# Minibinder design against a Desulfosarcina PfkB family carbohydrate kinase

Target, a PfkB family carbohydrate kinase from Desulfosarcina (possibly one domain of it): MKESQLQTESEILGFCEQIHSRGISYVLVSRGKAGLLLSSVEQRIKAVAPPVEVDSTVGAGDSVVGGFVLGHSRGKDLADCMRLACAAGTATAQTPGTGLCHRADVEAILPRVDLSKV

Starting minibinder, 92 residues: LPFYLLVIRKDIKELSEKEAFKVARRRNRKFYKKIKGIKIKSKEVKKEIREVIKELYEEAKEKNEPIVIEQSKGDRELANLIEKILIEVIKQ

Here is the predicted structure of the unmutated complex.
Amino acid sequence: MKESQLQTESEILGFCEQIHSRGISYVLVSRGKAGLLLSSVEQRIKAVAPPVEVDSTVGAGDSVVGGFVLGHSRGKDLADCMRLACAAGTATAQTPGTGLCHRADVEAILPRVDLSKV
Amino acid sequence: LPFYLLVIRKDIKELSEKEAFKVARRRNRKFYKKIKGIKIKSKEVKKEIREVIKELYEEAKEKNEPIVIEQSKGDRELANLIEKILIEVIKQ
């Protein structure tokens, strides 16, 4: 299914560069079906979840943020933080209604998250 | 996944699993309630959006929490405006 119109990866990275120059360490952007993009001064990481049956996207953003922040606060590297963020958001998106992700779902999705560098 | 922007300052304090998810939910809902449905048809509306984003940034900075900005799905014009405002507001 085609999204209406999305910012290009180049436009997003340009924005992130300006934000980093202002002292911000990390910018995490969700691009719908295209997955997550993390930008830092040194690294740019993309995370794409496996295809899942989407029930509702309510709370998925909360789960992405929660997953990233949890990993980061525990000292995990950025790749692991992105894997957790992507898995948590995906788990919530497949959860019926307004429910948030369940631990078992997150754990099942984690190894299936595709990471790549930009 | 929804379209959103997460901006993280340099250091994030250690948080419990529950606290990490509550931070994200609290910030996202506040932005959503204040910006949802706003049409950017005038300078007054753009000014209002700017003040909301500034308030969210200053509050997150004071609490040493990440900034969470949910962008409208498929609304490129609003997304570009929010990014421009963030660049202006986040001046150190």

The site centred on the target strand from Tyr26 to Arg31, which paired with the binder's first strand. The binder's first helix covered the target helix bearing Asp62, Val65, Val69 and Leu70, and its third helix lay against target Phe15, Gln18 and Arg22.

All structures and outcomes here are computational predictions, not assay results. Each step altered the best design so far, called the reference. Replacements always refer to the binder.

## Step 1: Lys61 to Leu, Ser72 to Glu

With Lys61 changed to Leu and Ser72 to Glu, predicted recognition of the target deteriorated sharply. The variant could not be placed reliably. Neither original residue had steadily touched the target, so the contacts did not explain the loss.

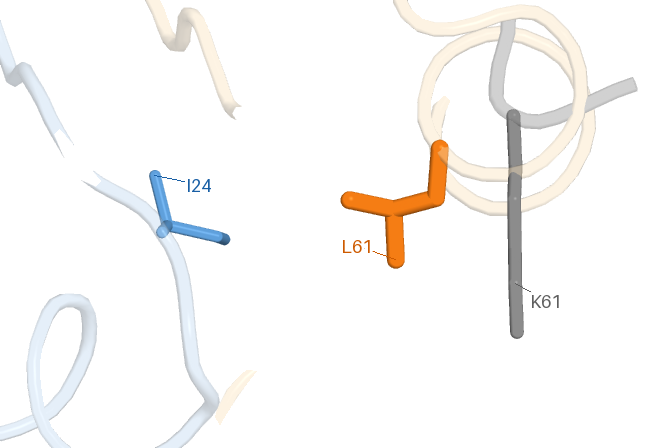
Lys61 to Leu near target Ile24, with the old side chain gray, the new one orange and target residues blue. Only one of the repeated predictions is pictured each time, with dashes for its possible hydrogen bonds; a bond that most other predictions lack is treated as absent in the text.

## Step 2: Leu1 to Glu, Ser16 to Ala, Glu17 to Val, Arg25 to Glu

Benchmarked against the reference, this variant ranked far lower for predicted binding. Its placement was uncertain. Leu1 had packed on target Gly32, Leu36 and Gly89, while Ser16 only grazed target Leu70. Glu17 and Arg25 had formed salt bridges with target Arg103 and Asp62, respectively. Valine cannot form such a bridge, and glutamate would probably repel that aspartate.

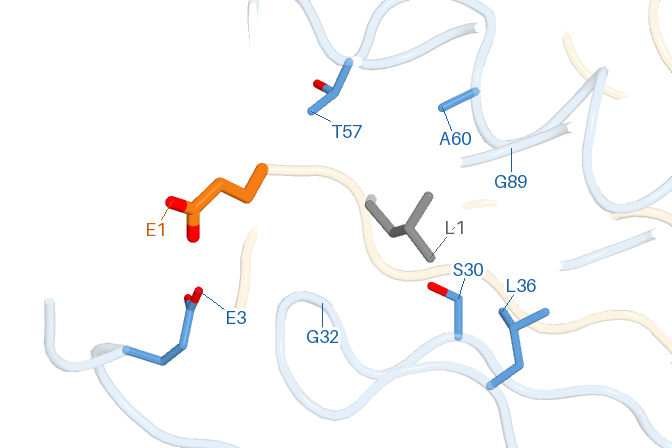
Leu1 to Glu near target Gly32, Leu36 and Gly89, with the variant laid onto the earlier pose.

## Step 3: Arg9 to Lys, Ile12 to Phe, Pro66 to Lys, Asn80 to Glu

These replacements appeared to impair predicted binding severely. No dependable pose emerged. Ile12 had rested on target Val69 and His72, where a ring might not fit, and Asn80 had hydrogen-bonded to target Gln7. Arg9 and Pro66 had made little or no contact, though losing a proline can loosen a loop.

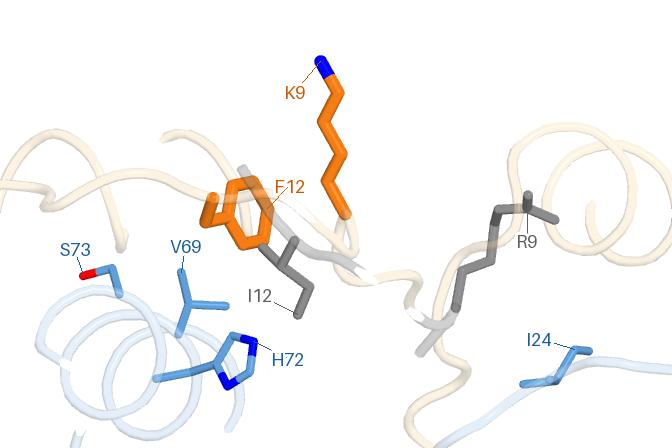
Ile12 to Phe and Arg9 to Lys beside target Ile24, Val69, His72 and Ser73.

## Step 4: Arg9 to Leu, Ser72 to Glu

Once Arg9 became Leu and Ser72 became Glu, modelled recognition improved. Arg9 had only brushed the target strand, whereas Leu9 made a backbone hydrogen bond with target Tyr26 and packed on that ring and on target Phe68, a surface suited to a nonpolar side chain.

Binder Leu5 also took over from Tyr4 in pairing with target Ser30, suggesting that the strand had slid by one residue. Glu72 made no steady contact, which made Leu9 the likelier cause, though it was not tested alone. Both replacements entered the reference.

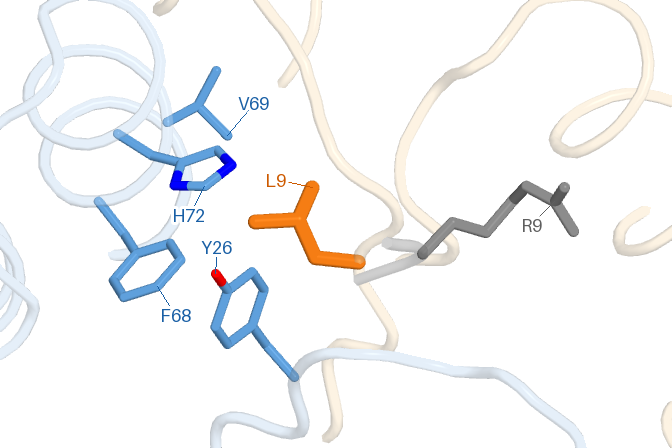
Arg9 to Leu beside target Tyr26 and Phe68, with the old binder laid onto the new pose.

## Step 5: Ile8 to His, Leu15 to His, Phe21 to Gly, Glu83 to Phe

Against the reference, this variant ranked far lower for computed binding. It found no convincing position. Ile8 had packed on target Ile19 and Ile24, Leu15 on target Ser73, and Phe21 on target Ser63 and Gly66. Glu83 had hydrogen-bonded to target Gln7. Polar histidines, a missing ring and a lost hydrogen bond could all have contributed.

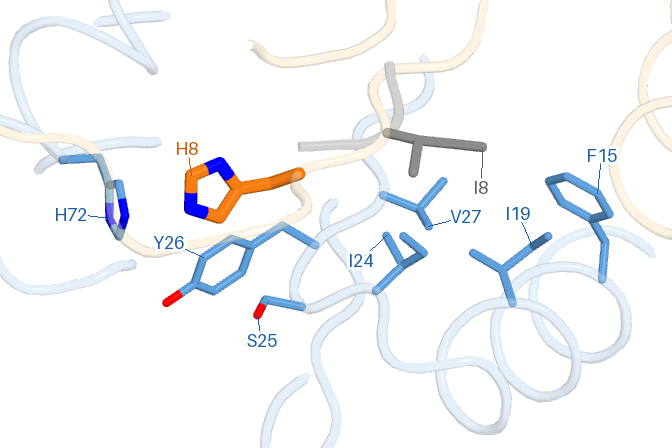
Ile8 to His near target Ile19 and Ile24, with the variant laid onto the earlier pose.

## Step 6: Asp11 to Ala, Leu86 to Phe

This pair appeared to impair predicted binding. Ala11 lost the faint contacts of Asp11 around target Tyr26. Leu86 had packed on target Phe15, but Phe86 did not, and the backbone hydrogen bond from binder Ile87 to target Arg22 disappeared. The bulkier ring may have disturbed the seating of the third helix.

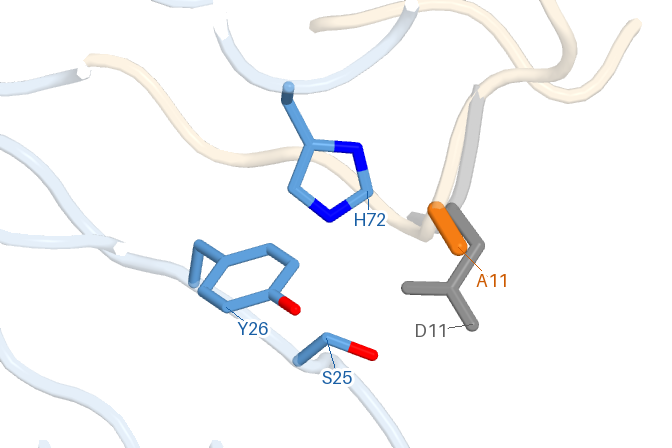
Asp11 to Ala near target Ser25, Tyr26 and His72.

## Step 7: Ile8 to Gln, Glu17 to Asp

With Gln replacing Ile8 and Asp replacing Glu17, predicted recognition fell steeply. The pose was unreliable. Like histidine earlier, glutamine probably suited the nonpolar target Ile19 and Ile24 poorly. Aspartate kept the charge of Glu17 but shortened a side chain that had leaned on target Leu70.

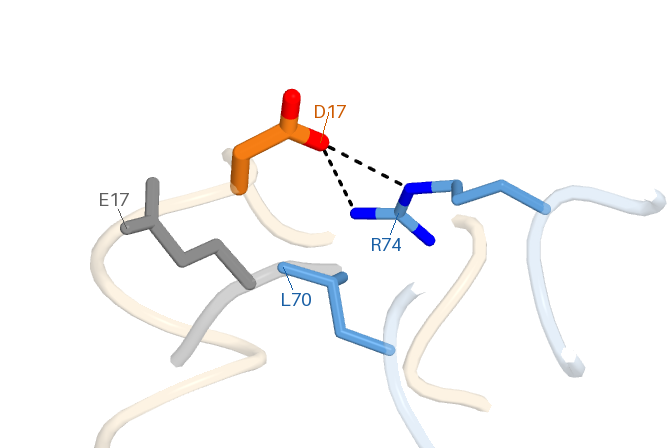
Glu17 to Asp beside target Leu70 and Arg74.

## Step 8: Leu1 to Phe, Gly74 to Tyr

Benchmarked against the reference, this variant ranked about equally for predicted binding. Leu1 had packed on target Gly35, Leu36 and Gly89, while Phe1 merely skimmed target Ser30. Position 74 made no steady contact either way. The pose shifted, and new contacts, including binder Ile12 on target Ser73, may have offset losses at binder Pro2. The reference was kept.

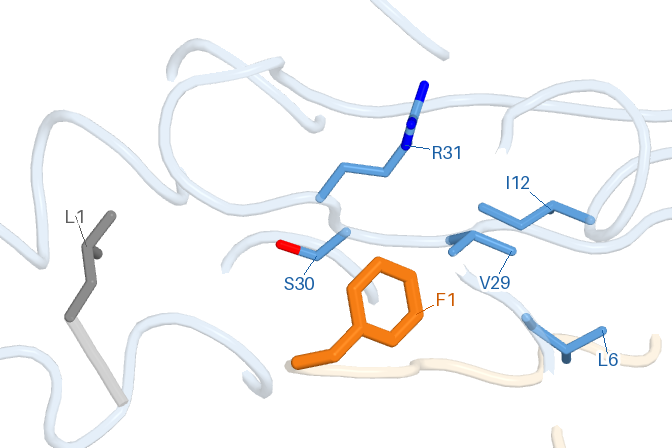
Leu1 to Phe near target Val29, Ser30 and Arg31, with the old binder laid onto the new pose.

## Step 9: Glu14 to Lys, Ala24 to Gly, Ile67 to Phe, Ile87 to Leu

These replacements appeared to improve predicted binding. Leu87 kept the contacts of Ile87 and added packing on target Ile19 and Arg22, perhaps because leucine branches farther from the backbone. Gly24 gave up most of alanine's contact with target Asp62 and Val65, while nearby binder Phe21 reached target Gly67. Position 14 still only grazed target Ser73, and position 67 stayed off the interface. No single replacement could be credited, and all four were carried forward.

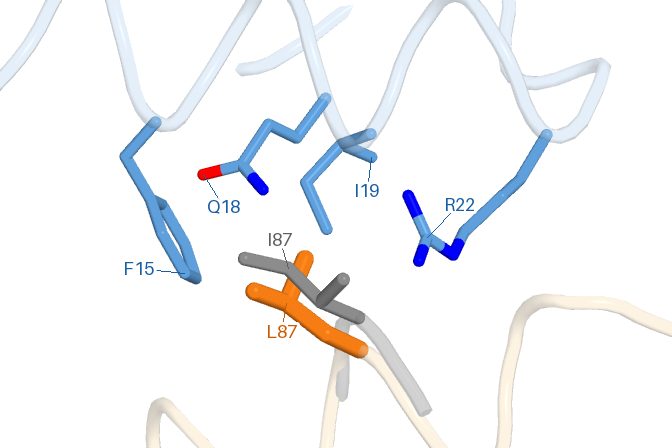
Ile87 to Leu against target Phe15, Gln18, Ile19 and Arg22.

## Step 10: Leu5 to Asn, Val7 to Gly

When Leu5 became Asn and Val7 became Gly, computed recognition deteriorated greatly. No trustworthy complex resulted. Leu5 had paired with target Ser30 and packed on target Gly61 and Val64, while Val7 had paired with and packed on target Leu28. Asparagine and glycine offer little nonpolar surface and favor strands less, so both packing and pairing probably suffered.

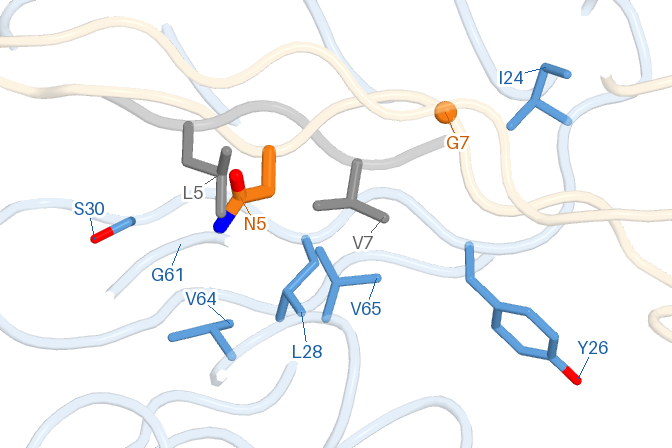
Leu5 to Asn and Val7 to Gly near target Leu28, Ser30, Gly61 and Val64.

## Step 11: Val7 to Leu, Glu77 to Val

This variant ranked about level with the reference for predicted binding. Leu7 exchanged valine's pairing and packing with target Leu28 for packing on target Ile24 and Val27, and its strand neighbors lost some contacts. Position 77 touched target Met1 as before. Keeping nonpolar bulk at position 7 may have balanced the losses. Neither replacement was retained.

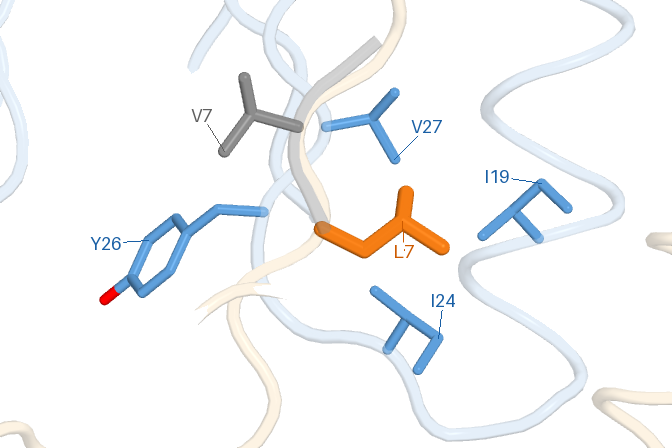
Val7 to Leu near target Ile24 and Val27, with the old binder laid onto the new pose.

## Step 12: Tyr4 to Leu, Arg29 to Lys

This pair appeared to weaken modelled binding. Leu4 gained a backbone hydrogen bond with target Ser30 but lost tyrosine's packing on target Leu6. Lys29 did not maintain the salt bridge from Arg29 to target Asp62, possibly because lysine is shorter and lacks arginine's broad hydrogen-bonding group.

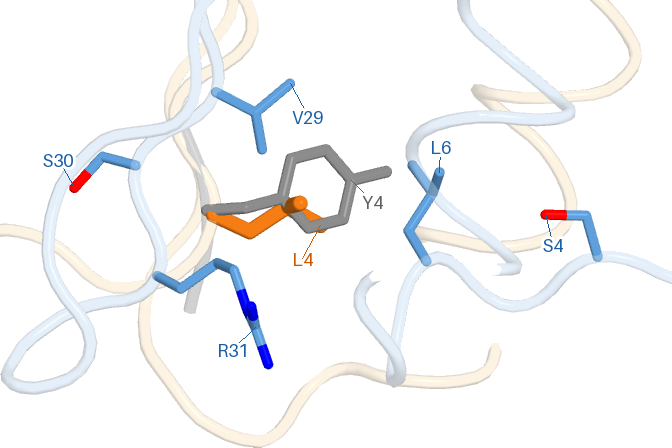
Tyr4 to Leu near target Leu6, Val29 and Ser30.

## Step 13: Lys10 to Gly, Val68 to Leu, Arg76 to Glu, Glu77 to Leu

With these replacements made, predicted recognition declined. Position 10 remained marginal, and Leu68 packed on target Val65 as valine had. Glu76 lost arginine's contacts with target Glu3 and Ser4, plausibly through charge repulsion, and Leu77 no longer touched target Met1. The salt bridge between binder Arg29 and target Asp62 also disappeared.

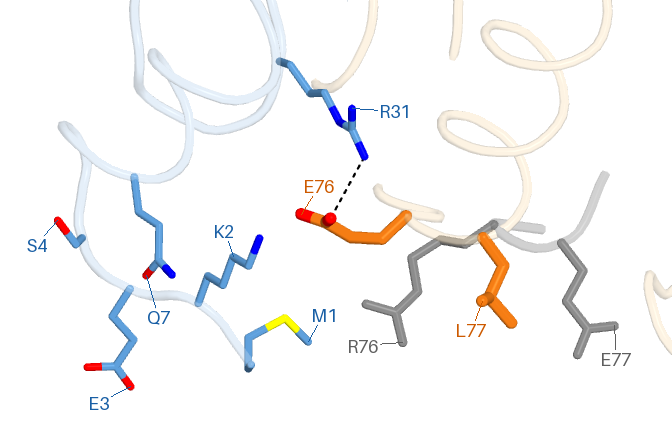
Arg76 to Glu and Glu77 to Leu near target Met1, Glu3 and Ser4.

## Step 14: Leu5 to Gln, Leu9 to Lys, Leu15 to Asn, Arg25 to Trp

Benchmarked against the reference, this variant ranked far lower for predicted binding. Gln5 and Lys9 still paired with the target strand, but Gln5 lost the packing on target Ser30 and Val64, and Lys9 that on target Tyr26 and Phe68. Asn15 moved from target Ser73 to Val69. Trp25 touched target Asp62 without a salt bridge. Backbone pairing alone seemed insufficient to hold the interface.

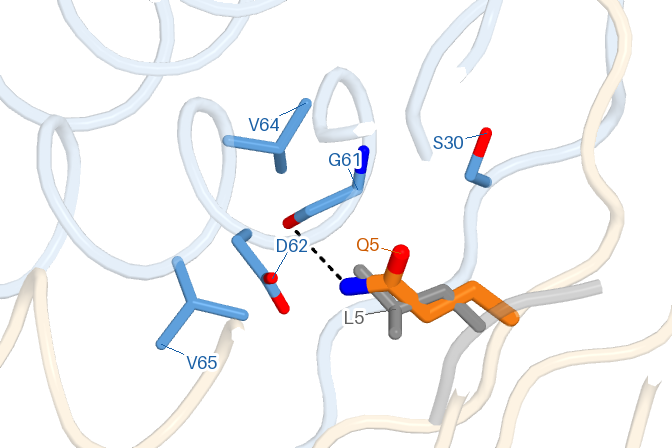
Leu5 to Gln near target Ser30, Gly61 and Val64.

## Step 15: Phe3 to Val, Leu9 to Asp, Ala20 to Tyr, Leu86 to Val

These replacements appeared to impair computed binding heavily. Asp9 lost all of leucine's steady contacts, probably because a charge suited target Tyr26 and Phe68 poorly. The pose shifted, and binder Leu5 and Val7 came unpaired as Val3 bonded to the backbone of target Ser30. Tyr20 still packed on target Val69 and Leu70, and Val86 on target Phe15.

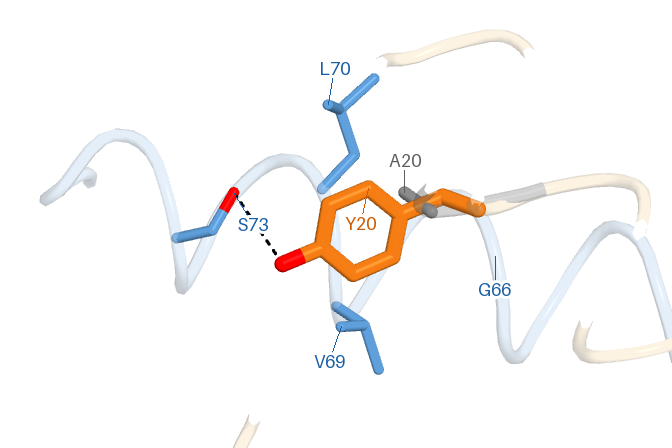
Ala20 to Tyr against target Val69 and Leu70.

## Step 16: Tyr4 to Glu, Leu6 to Glu, Val7 to Gly, Glu83 to Thr

After these replacements, predicted recognition deteriorated drastically. The binder adopted a different pose, in which positions 4, 6 and 7 had lost their respective holds on target Leu6, Val27 and Leu28. Acids and glycine were probably poor partners for those nonpolar residues. Thr83 kept its packing on target Leu6 and Phe15 but lacked glutamate's hydrogen bond to target Ser4.

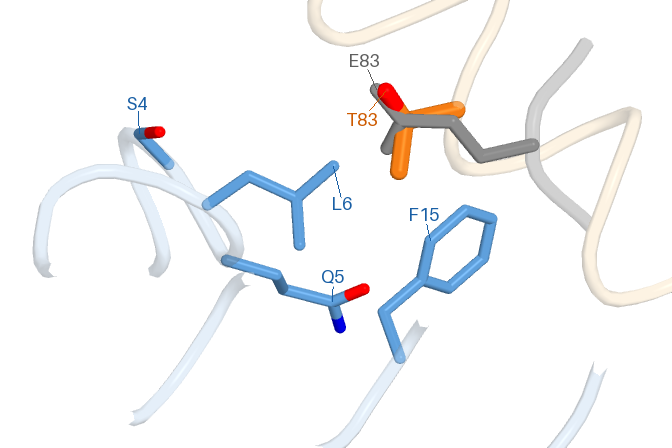
Glu83 to Thr near target Ser4, Leu6 and Phe15.

## Step 17: Leu15 to Phe, Ile90 to Val

Against the reference, this variant ranked far higher for predicted binding. Binder Phe15 kept the backbone hydrogen bond to target Ser73 and packed on target Val69. Asn15 had also reached that valine, so the large nonpolar ring may have mattered more than contact alone. Val90 stayed on target Ile24 and traded Arg22 for Ile19, while binder Leu6 gained target Phe15 and Val29. The contributions could not be separated, and both replacements were kept.

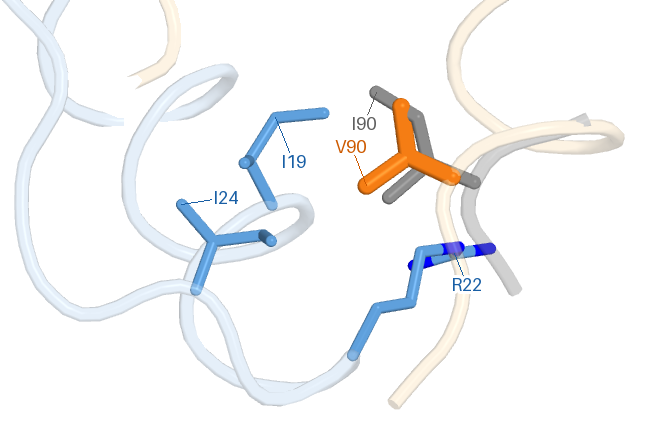
Ile90 to Val beside target Ile19, Arg22 and Ile24.

## The final design

The step 17 variant, carrying the replacements from steps 4, 9 and 17, was the best overall. It ranked far above the start for predicted binding and had a confidently modelled interface.

Final sequence: LPFYLLVILKDIKKFSEKEAFKVGRRRNRKFYKKIKGIKIKSKEVKKEIREVIKELYEEAKEKNEPFVIEQEKGDRELANLIEKILLEVVKQ

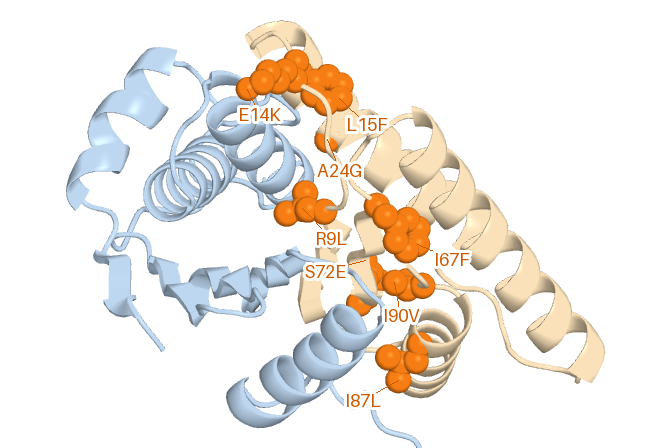
The final complex, with the target pale blue, the binder pale orange and side chains that differ from the start as orange spheres.

## What the predictions favored

Because replacements came in groups, these preferences are inferences. The predictions favored a nonpolar binder strand, with Leu5, Val7 and Leu9 pairing with target Ser30, Leu28 and Tyr26 and packing on target Val64, Leu28 and Phe68, respectively. Binder Leu6 and Ile8 covered the patch around target Val27 and Ile24. Every variant that put glycine or a polar or charged residue at positions 5 to 9 fared far worse.

On one flank, the favored design set aromatic rings at binder positions 15 and 21 against target Val69 and Gly66. Arg25 and Arg29 met the acidic target Asp62, and Glu17 met the basic target Arg74 and Arg103. On the other, aliphatic Leu86, Leu87 and Val90 covered target Phe15, Ile19 and Ile24, while Arg76 and Glu83 held the target's N-terminal loop.

Beyond keeping the strand nonpolar, the predictions argued against removing or reversing those charges, making position 15 polar, or placing a ring at position 86.